# Shaping a minibinder against an insect protein phosphatase

The target is a protein phosphatase from Neoptera, a large group of winged insects, and the sequence used here may be just one domain of it. Its binding site consists of largely hydrophobic β-strands, flanked by helices and by loops that carry charged residues.

Target sequence: ISLVCFHFFRPECADTSQFQVEDGDVILLATDGVFDNVPDSLLLAELVRAQGSKDPMQLQLVANTIALMARTLAFDETYMSPFAIQARANGISTQGGKPDDITVLLAIVAL

The starting design is a 69-residue minibinder: MKKKLYVVLTNIDKKGGKIKVKEIKEIFKKIDPDLEVEVYTPYGPLEDDEIINDGKSLKEKIAKIIILR

The two are predicted to dock like this:
């Protein structure tokens, strides 16, 4: 499993962050409402469900599942979210999910 | 030979808004300019000017991109 992280929407990264995608690649783009609440392991498990699919309805189901999972975890006040874990590593004592805007774009590359 | 991309969107925020299909296509073209992008609903592909949801620009909202191969 290969993960690639791009921040090409930042001004300091404006120019040249291109990545040639291949047939069968699954691409997830999302807001912090997802990444602050859903651990990478759960995200990858959902993305694997989209692998090999050329059915927009299956892709929509996976995208909806990720978004609903993020929302559910965001409002769990005792959940040790990725956000809370990182905050604690920086000396801020907190717990729970982090409510935030949730947008999920899910794509699969095909012929 | 151009690579075709099937894209779906889910947005769970309370703010009404407008995200144009054209904006979505522009984001994916920055990843790989050779992509031929179609944004799909259960009713078929959407036109560039059609609006899906949300009042904020996707460029300002997208935090990270993950590619699974």
């Amino acid at each position: 499993i290969s993960l690639v992280c791009f921040h090409f929407f930042r001004p300091e990264c404006a120019d040249t962050s291109q990545f040639q995608v291949e047939d069968g690649d699954v691409i997830l783009l999302a807001t912090d409402g997802v990444f602050d609440n859903v651990p990478d392991s759960l995200l990858l498990a959902e993305l694997v469900r989209a692998q090999g699919s050329k059915d927009p309805m299956q892709l929509q189901l996976v995208a909806n599942t990720i978004a609903l999972m993020a929302r559910t975890l965001a409002f769990d006040e005792t959940y040790m979210s990725p956000f809370a874990i990182q905050a604690r590593a920086n000396g801020i004592s907190t717990q729970g999910g982090k409510p935030d805007d949730i947008t999920v774009l899910l794509a699969i590359v095909a012929l | 030979m151009k690579k075709k991309l099937y894209v779906v969107l889910t947005n769970i925020d309370k703010k009404g808004g407008k995200i144009k299909v054209k904006e979505i296509k522009e984001i994916f073209k920055k990843i790989d300019p050779d992509l031929e992008v179609e944004v799909y609903t259960p009713y078929g592909p959407l036109e560039d000017d059609e609006i899906i949801n949300d009042g904020k620009s996707l460029k300002e909202k997208i935090a990270k991109i993950i590619i699974l191969r």

The binder's strand 1 pairs through backbone hydrogen bonds with the target stretch from I102 to A110, while its strand 5 runs alongside target V26 to A30. Between these strands, its helix 1 rests on nonpolar target side chains, including I27, L29 and L105.

All structures and binding effects described here are computed, not measured in a laboratory. Each step makes one or more mutations in the incumbent, the best design up to that point.

## The two pairing strands

Step 1. With Y6K in place, the binder is predicted to outperform the incumbent, here the starting design. In strand 1, binder Y6 packs against target A110 and shares a backbone hydrogen bond with target I108. Lysine keeps that bond, gives up the packing and gains a hydrogen bond to the backbone of target K54. Binder L5 also picks up contact with target I108. A long, flexible side chain with a polar tip may suit this spot better than an aromatic ring. Y6K is carried forward.

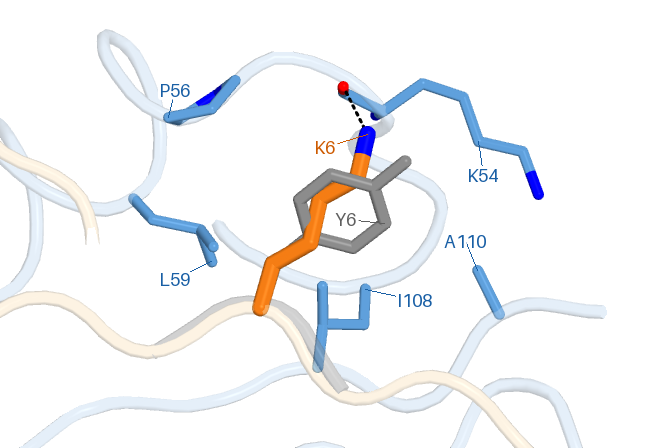
Y6K beside target K54, I108 and A110, with the old side chain gray, the new one orange and target residues blue, as in all the close-ups. In every panel, a dashed line is a polar contact in that particular model; only those that persist from model to model count as bonds in the text.

Step 2. K64Q: predicted binding deteriorates versus the incumbent. In strand 5, binder K64 packs against target C5, H7 and F35 and forms a salt bridge with target D40. Glutamine retains the H7 and F35 contacts and a backbone hydrogen bond to target A30, but loses C5 and the salt bridge. Removing a positive charge beside an aspartate is the likely cost, and lysine stays.

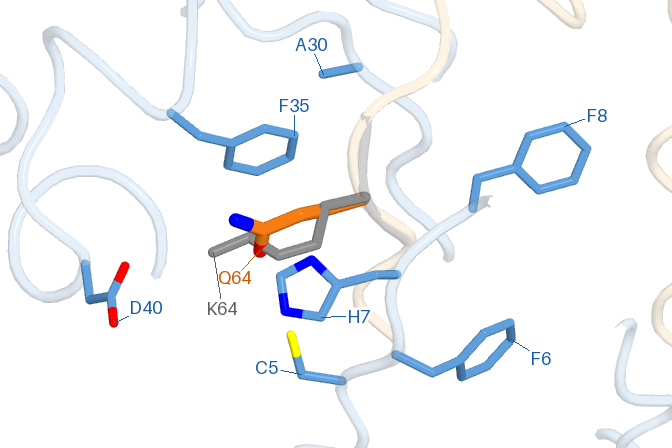
K64Q near target C5, H7, F35 and D40.

Step 3. The L9S variant, set against the incumbent, is predicted to be a weaker binder. Binder L9, in strand 1, packs on target L105 and hydrogen-bonds through its backbone to target Q60. With serine, the binder adopts a different pose in which this residue only grazes target H7. A small polar group cannot replace leucine's hydrophobic surface, which may help hold the strand in position. The mutation is dropped.

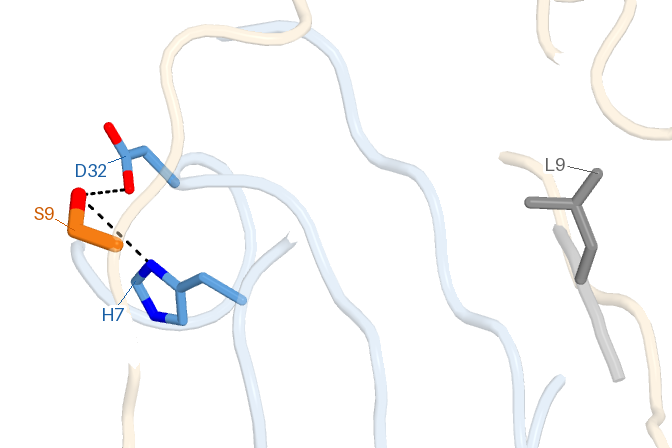
L9S near target H7 and D32, with the old binder laid onto the new pose.

Step 4. V7A, Y40R, K64R and I66G come together, and predicted binding worsens sharply. In the incumbent, binder V7 packs on target A107, binder Y40 (strand 3) on target P56, and binder I66 on target L3, L28 and F35, while binder K64 pairs with target D40. The variant yields no reliable pose. Glycine removes a hydrophobic side chain and tends to destabilize β-strands, so I66G is a reasonable suspect, but no mutation is isolated. None is kept.

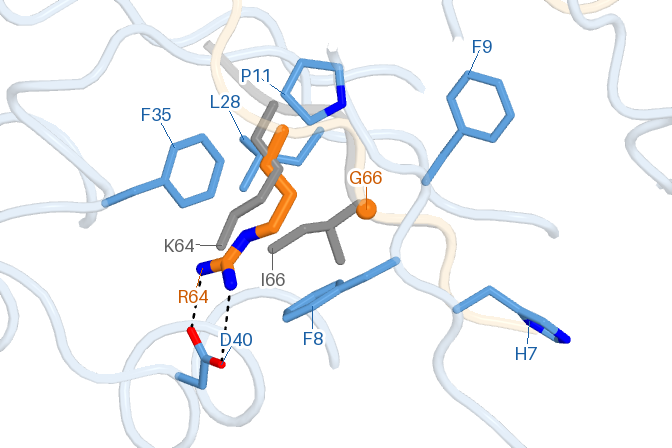
K64R and I66G with target H7, L28, F35 and D40.

Step 5. With L5A in place, the binder is expected to outperform the incumbent. Binder L5, in strand 1, packs against target A107, I108 and V109, which alanine only brushes. Elsewhere, binder K3 gains target L111, binder L35 gains target V109, and binder I31 gains target L29. Binder I31 loses its backbone bond with target F19, and binder P33 leaves target Q18. Leucine may crowd this spot, so that trimming it lets neighboring residues settle closer. L5A joins the incumbent.

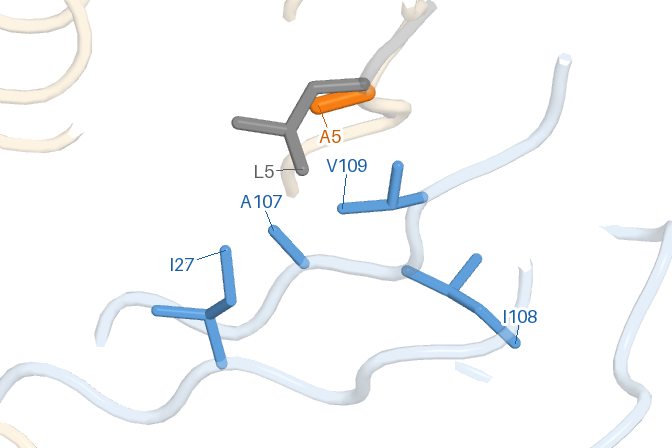
L5A facing target A107, I108 and V109.

Step 6. K2M, L9Y, K61R and R69Y: predicted binding deteriorates greatly versus the incumbent. The pose shifts. Binder Y9 still packs on target L105, but the backbone bond to target Q60 is gone. The loop residues at binder positions 2 and 61 lose, respectively, a faint touch on target A110 and L111 and packing on target T31.

At the end of strand 5, binder R69 forms salt bridges with target E22 and D25 and hydrogen bonds to the backbone of target S2 and Q20. Tyrosine loses these and lies against target A110 instead. Leaving that acidic patch unpaired plausibly hurts, though the blame cannot be divided among the mutations. All are discarded.

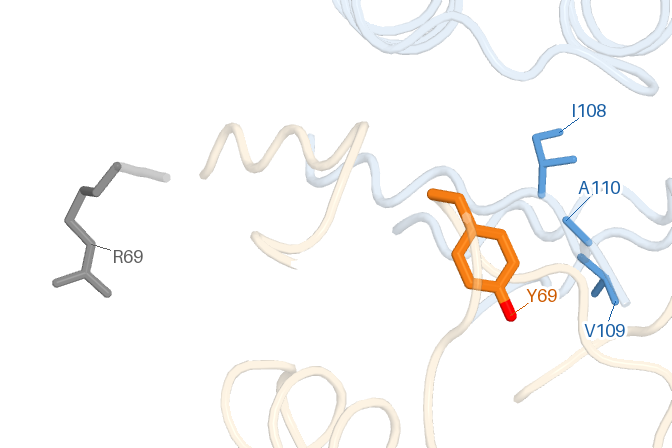
R69Y near target I108, V109 and A110, with the old binder laid onto the new pose.

## Strand 1 beside target L105 and the flanking helix

Step 7. The L9Q variant, set against the incumbent, is modelled as a weaker binder. In a shifted pose, glutamine lies against target F6 and F35, leaving leucine's partners, target L105 and Q60. Binder T10 also loses its packing on target N64. Glutamine is much closer to leucine in size than serine is, which suggests that nonpolar character matters here as well as bulk. Leucine remains.

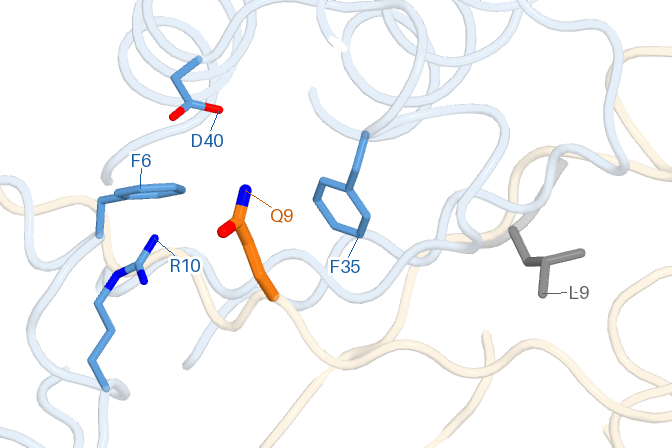
L9Q near target F6, F35 and D40, with the old binder laid onto the new pose.

Step 8. The mutation is I12K, and predicted binding holds about level. At the end of strand 1, binder I12 packs on A67 and R71 of the target helix and shares a backbone hydrogen bond with target I102. Lysine keeps A67 and the backbone bond, and trades R71 for packing on I102. Elsewhere, binder I31 regains its bond with target F19. The hydrocarbon stem of lysine may stand in for isoleucine, but with no clear gain the incumbent is unchanged.

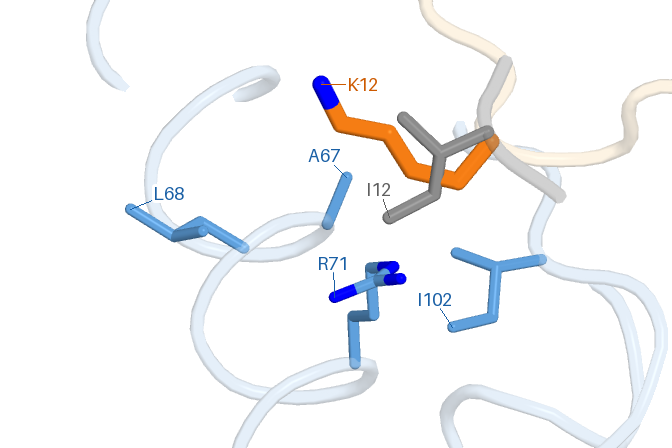
I12K among target A67, L68, R71 and I102.

Step 9. With L9K in place, the binder is predicted to underperform the incumbent by a wide margin. It takes a different pose, with lysine packing on target F35 and making a backbone hydrogen bond with target F9, in place of leucine's contacts with target L105 and Q60. A charge would be costly to bury against L105, which may explain the rearrangement. The mutation is not kept.

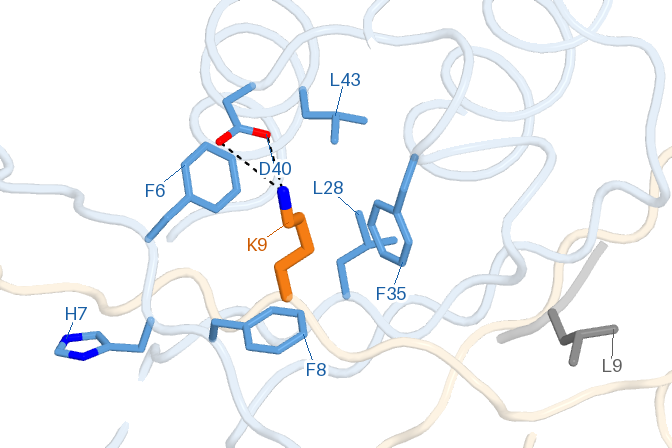
L9K near target F6, H7, F8 and F35, with the old binder laid onto the new pose.

## Helix 1, strand 5 and the loop after strand 1

Step 10. D13N, I27L, I51L and I65A: predicted binding improves over the incumbent. In the loop, binder D13 has a salt bridge with target R71, whereas asparagine packs on target D101. The aspartate lies close to D101 in the starting design, so a neutral residue may avoid repulsion. In helix 1, binder I27 packs on target F8, while leucine only skims target F8, L29 and L105. Binder position 51, in strand 4, has no lasting target contact with either residue.

In strand 5, I65A gives up packing on target F6, F8 and L29 but keeps the backbone bond with F6. Binder V7 and F28 gain contact with target L105, although binder K64 loses its backbone bond with target A30. The hydrophobic surfaces may fit together better, but no single mutation can be credited. All four are carried forward.

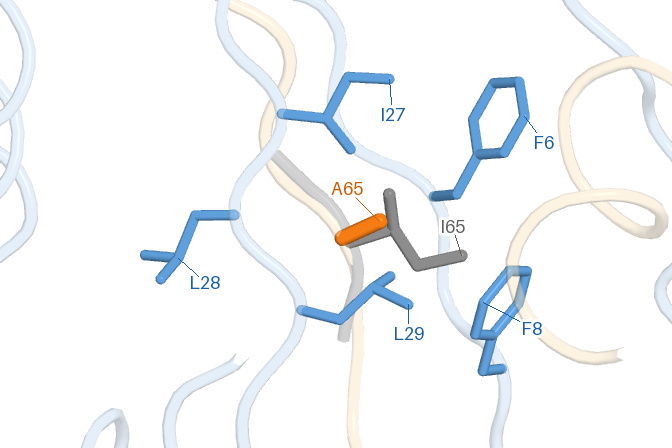
I65A beside target F6, F8 and L29.

Step 11. The I12L variant, set against the incumbent, is predicted to be a far weaker binder. Binder I12 now packs on target A67, L68 and R71 and keeps its backbone bond with target I102. With leucine, no dependable pose emerges. Isoleucine's β-branched shape favors strands, yet unbranched lysine is tolerated on an earlier incumbent, so neither branching nor the contacts explain so large a loss. Isoleucine stays.

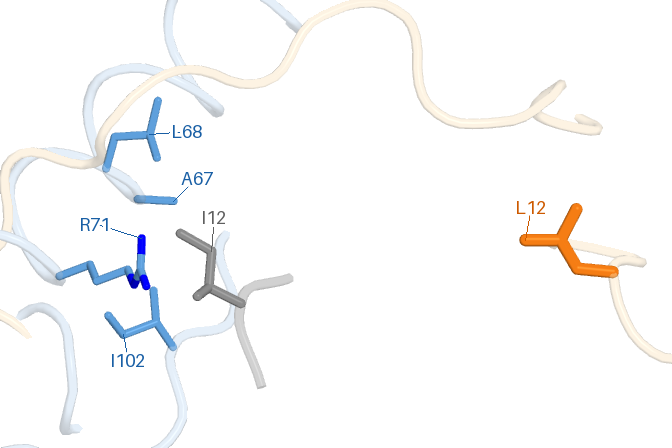
I12L with target A67, L68, R71 and I102, the variant laid onto the earlier design's pose.

Step 12. L9Q is tried on this newer incumbent, and predicted binding worsens greatly. Binder L9 still rests on target L105 and bonds to target Q60, while the glutamine variant cannot be placed with confidence. This again suggests that a polar amide is a poor substitute at this hydrophobic contact, and it is dropped.

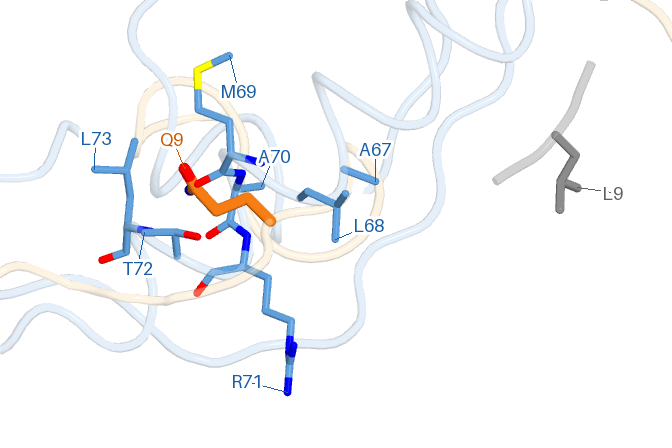
L9Q with target A67, L68 and R71, the variant laid onto the earlier design's pose.

Step 13. With N13R in place, the binder is expected to fall far short of the incumbent. Binder N13 packs on target D101, and arginine might seem a natural partner for that acid, but the variant has no trustworthy pose. Target R71 is also nearby, so a long, positive side chain could meet repulsion or lack room. Asparagine is retained.

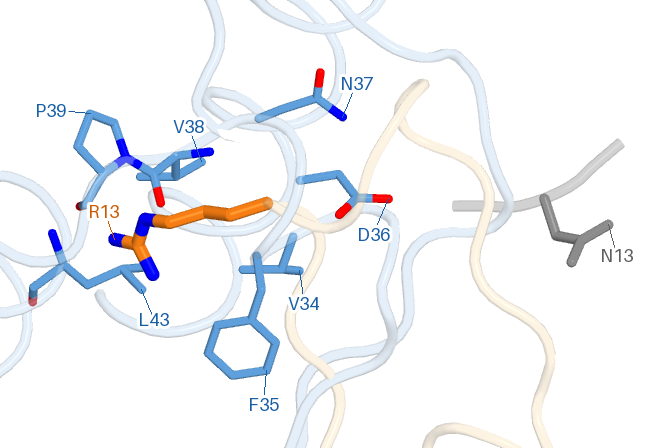
N13R with target F35, D36 and N37, the variant laid onto the earlier design's pose.

## Side chains along the paired strands

Step 14. A5L: predicted binding deteriorates markedly versus the incumbent. Restoring leucine turns a light touch on target A107, I108 and V109 back into full packing. However, binder I24 loses target L105, binder L35 loses target V109, and binder K61 loses target T31. This mirrors step 5 and supports the inference that bulk here pushes other parts of the binder away. Alanine stays.

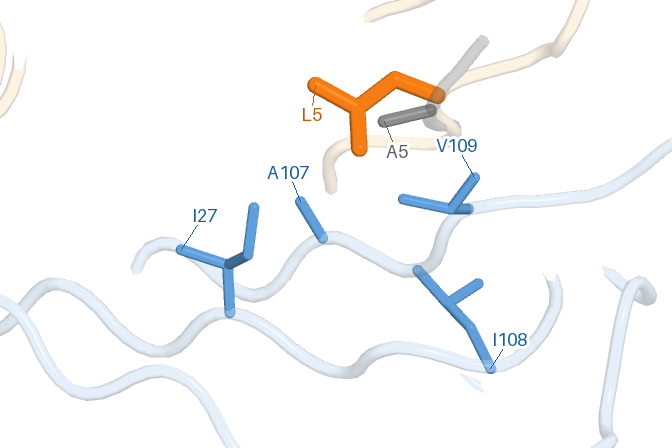
A5L against target A107, I108 and V109.

Step 15. The K6A variant, set against the incumbent, is modelled as a much weaker binder and has no convincing pose. By now, binder K6 shows only its backbone bond with target I108, which alanine could also make, so the contacts do not explain the loss. Lysine's reach toward target K54, or its support of the binder's own strand, may matter. Lysine is kept.

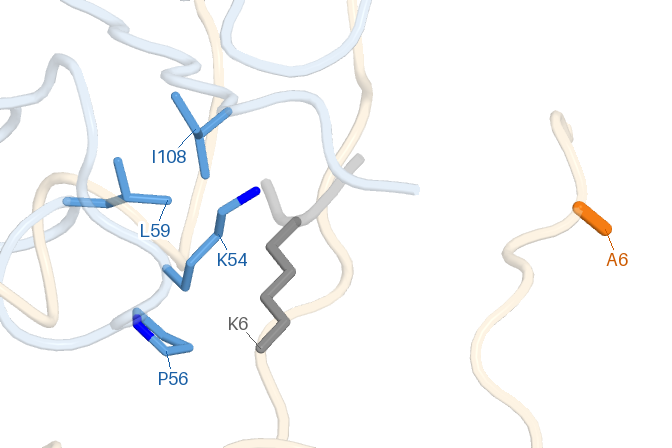
K6A near target K54, P56, L59 and I108, the variant laid onto the earlier design's pose.

Step 16. The mutation is A65M, and predicted binding worsens steeply. Binder A65 contributes a backbone hydrogen bond with target F6, and the methionine variant finds no reliable pose. Earlier designs accommodate isoleucine here, so size alone is not the explanation. Methionine may be too long, or the packing after step 10 may leave less room. The mutation is discarded.

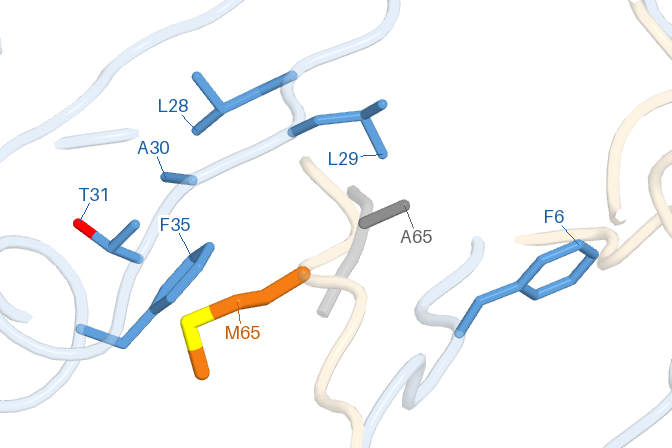
A65M near target F6, L28 and L29, the variant laid onto the earlier design's pose.

Step 17. With V7L in place, the binder is predicted to underperform the incumbent badly. Binder V7 packs on target L105 and A107, whereas the leucine variant cannot be positioned with any certainty. Compact, β-branched valine suits a strand, and leucine's extra reach may overfill the space. Valine remains.

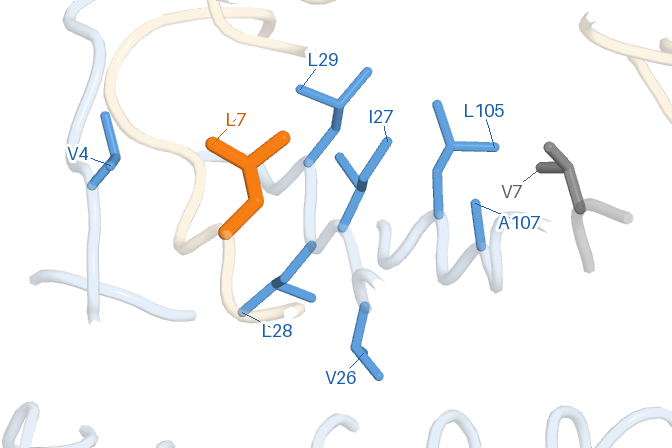
V7L near target I27, L105 and A107, the variant laid onto the earlier design's pose.

## The interface as a whole

The best design overall is the incumbent from step 10, carrying L5A, Y6K, D13N, I27L, I51L and I65A. It is predicted to bind far better than the starting design, and its interface is modelled with confidence.

Final sequence: MKKKAKVVLTNINKKGGKIKVKEIKELFKKIDPDLEVEVYTPYGPLEDDELINDGKSLKEKIAKAIILR

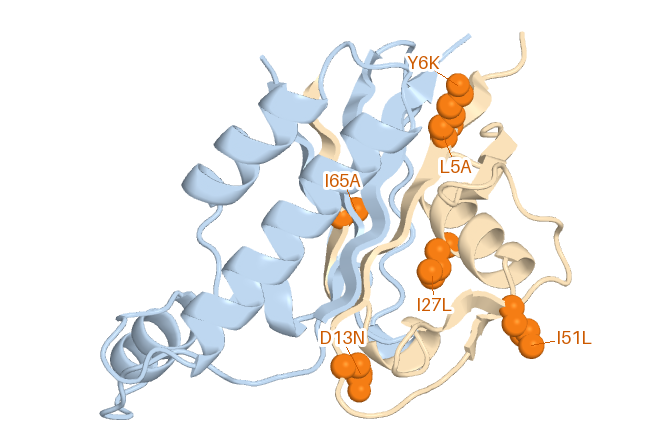
The final complex, with the target pale blue, the binder pale orange and side chains that differ from the start as orange spheres.

The predictions favor a binder that extends the target's β-structure with both strand 1 and strand 5. On strand 1, they favor alanine at position 5, lysine at 6, and valine at 7 and leucine at 9 against target L105. Position 12 takes isoleucine against the target helix, with lysine comparable in the one background tested. Binder V8, T10 and F28 add contacts but are never varied.

Along strand 5, the favored design has lysine at 64, hydrophobic I66 and L68, and R69 paired with target E22 and D25. Lysine at 64 is preferred to glutamine, although its salt bridge is absent from the final model. Evidence for I66 and R69 comes only from combined mutations. Alanine at 65 and neutral asparagine at 13 also arrive in a group, though each is preferred to the longer residue tried afterward.

The predictions argue against polar or charged residues at binder position 9, leucine at 5, 7 or 12, alanine at 6, arginine at 13 and methionine at 65. In these models, the target favors side chains that fit closely enough to preserve the strand pairing, and added hydrophobic bulk can cost more than it gains.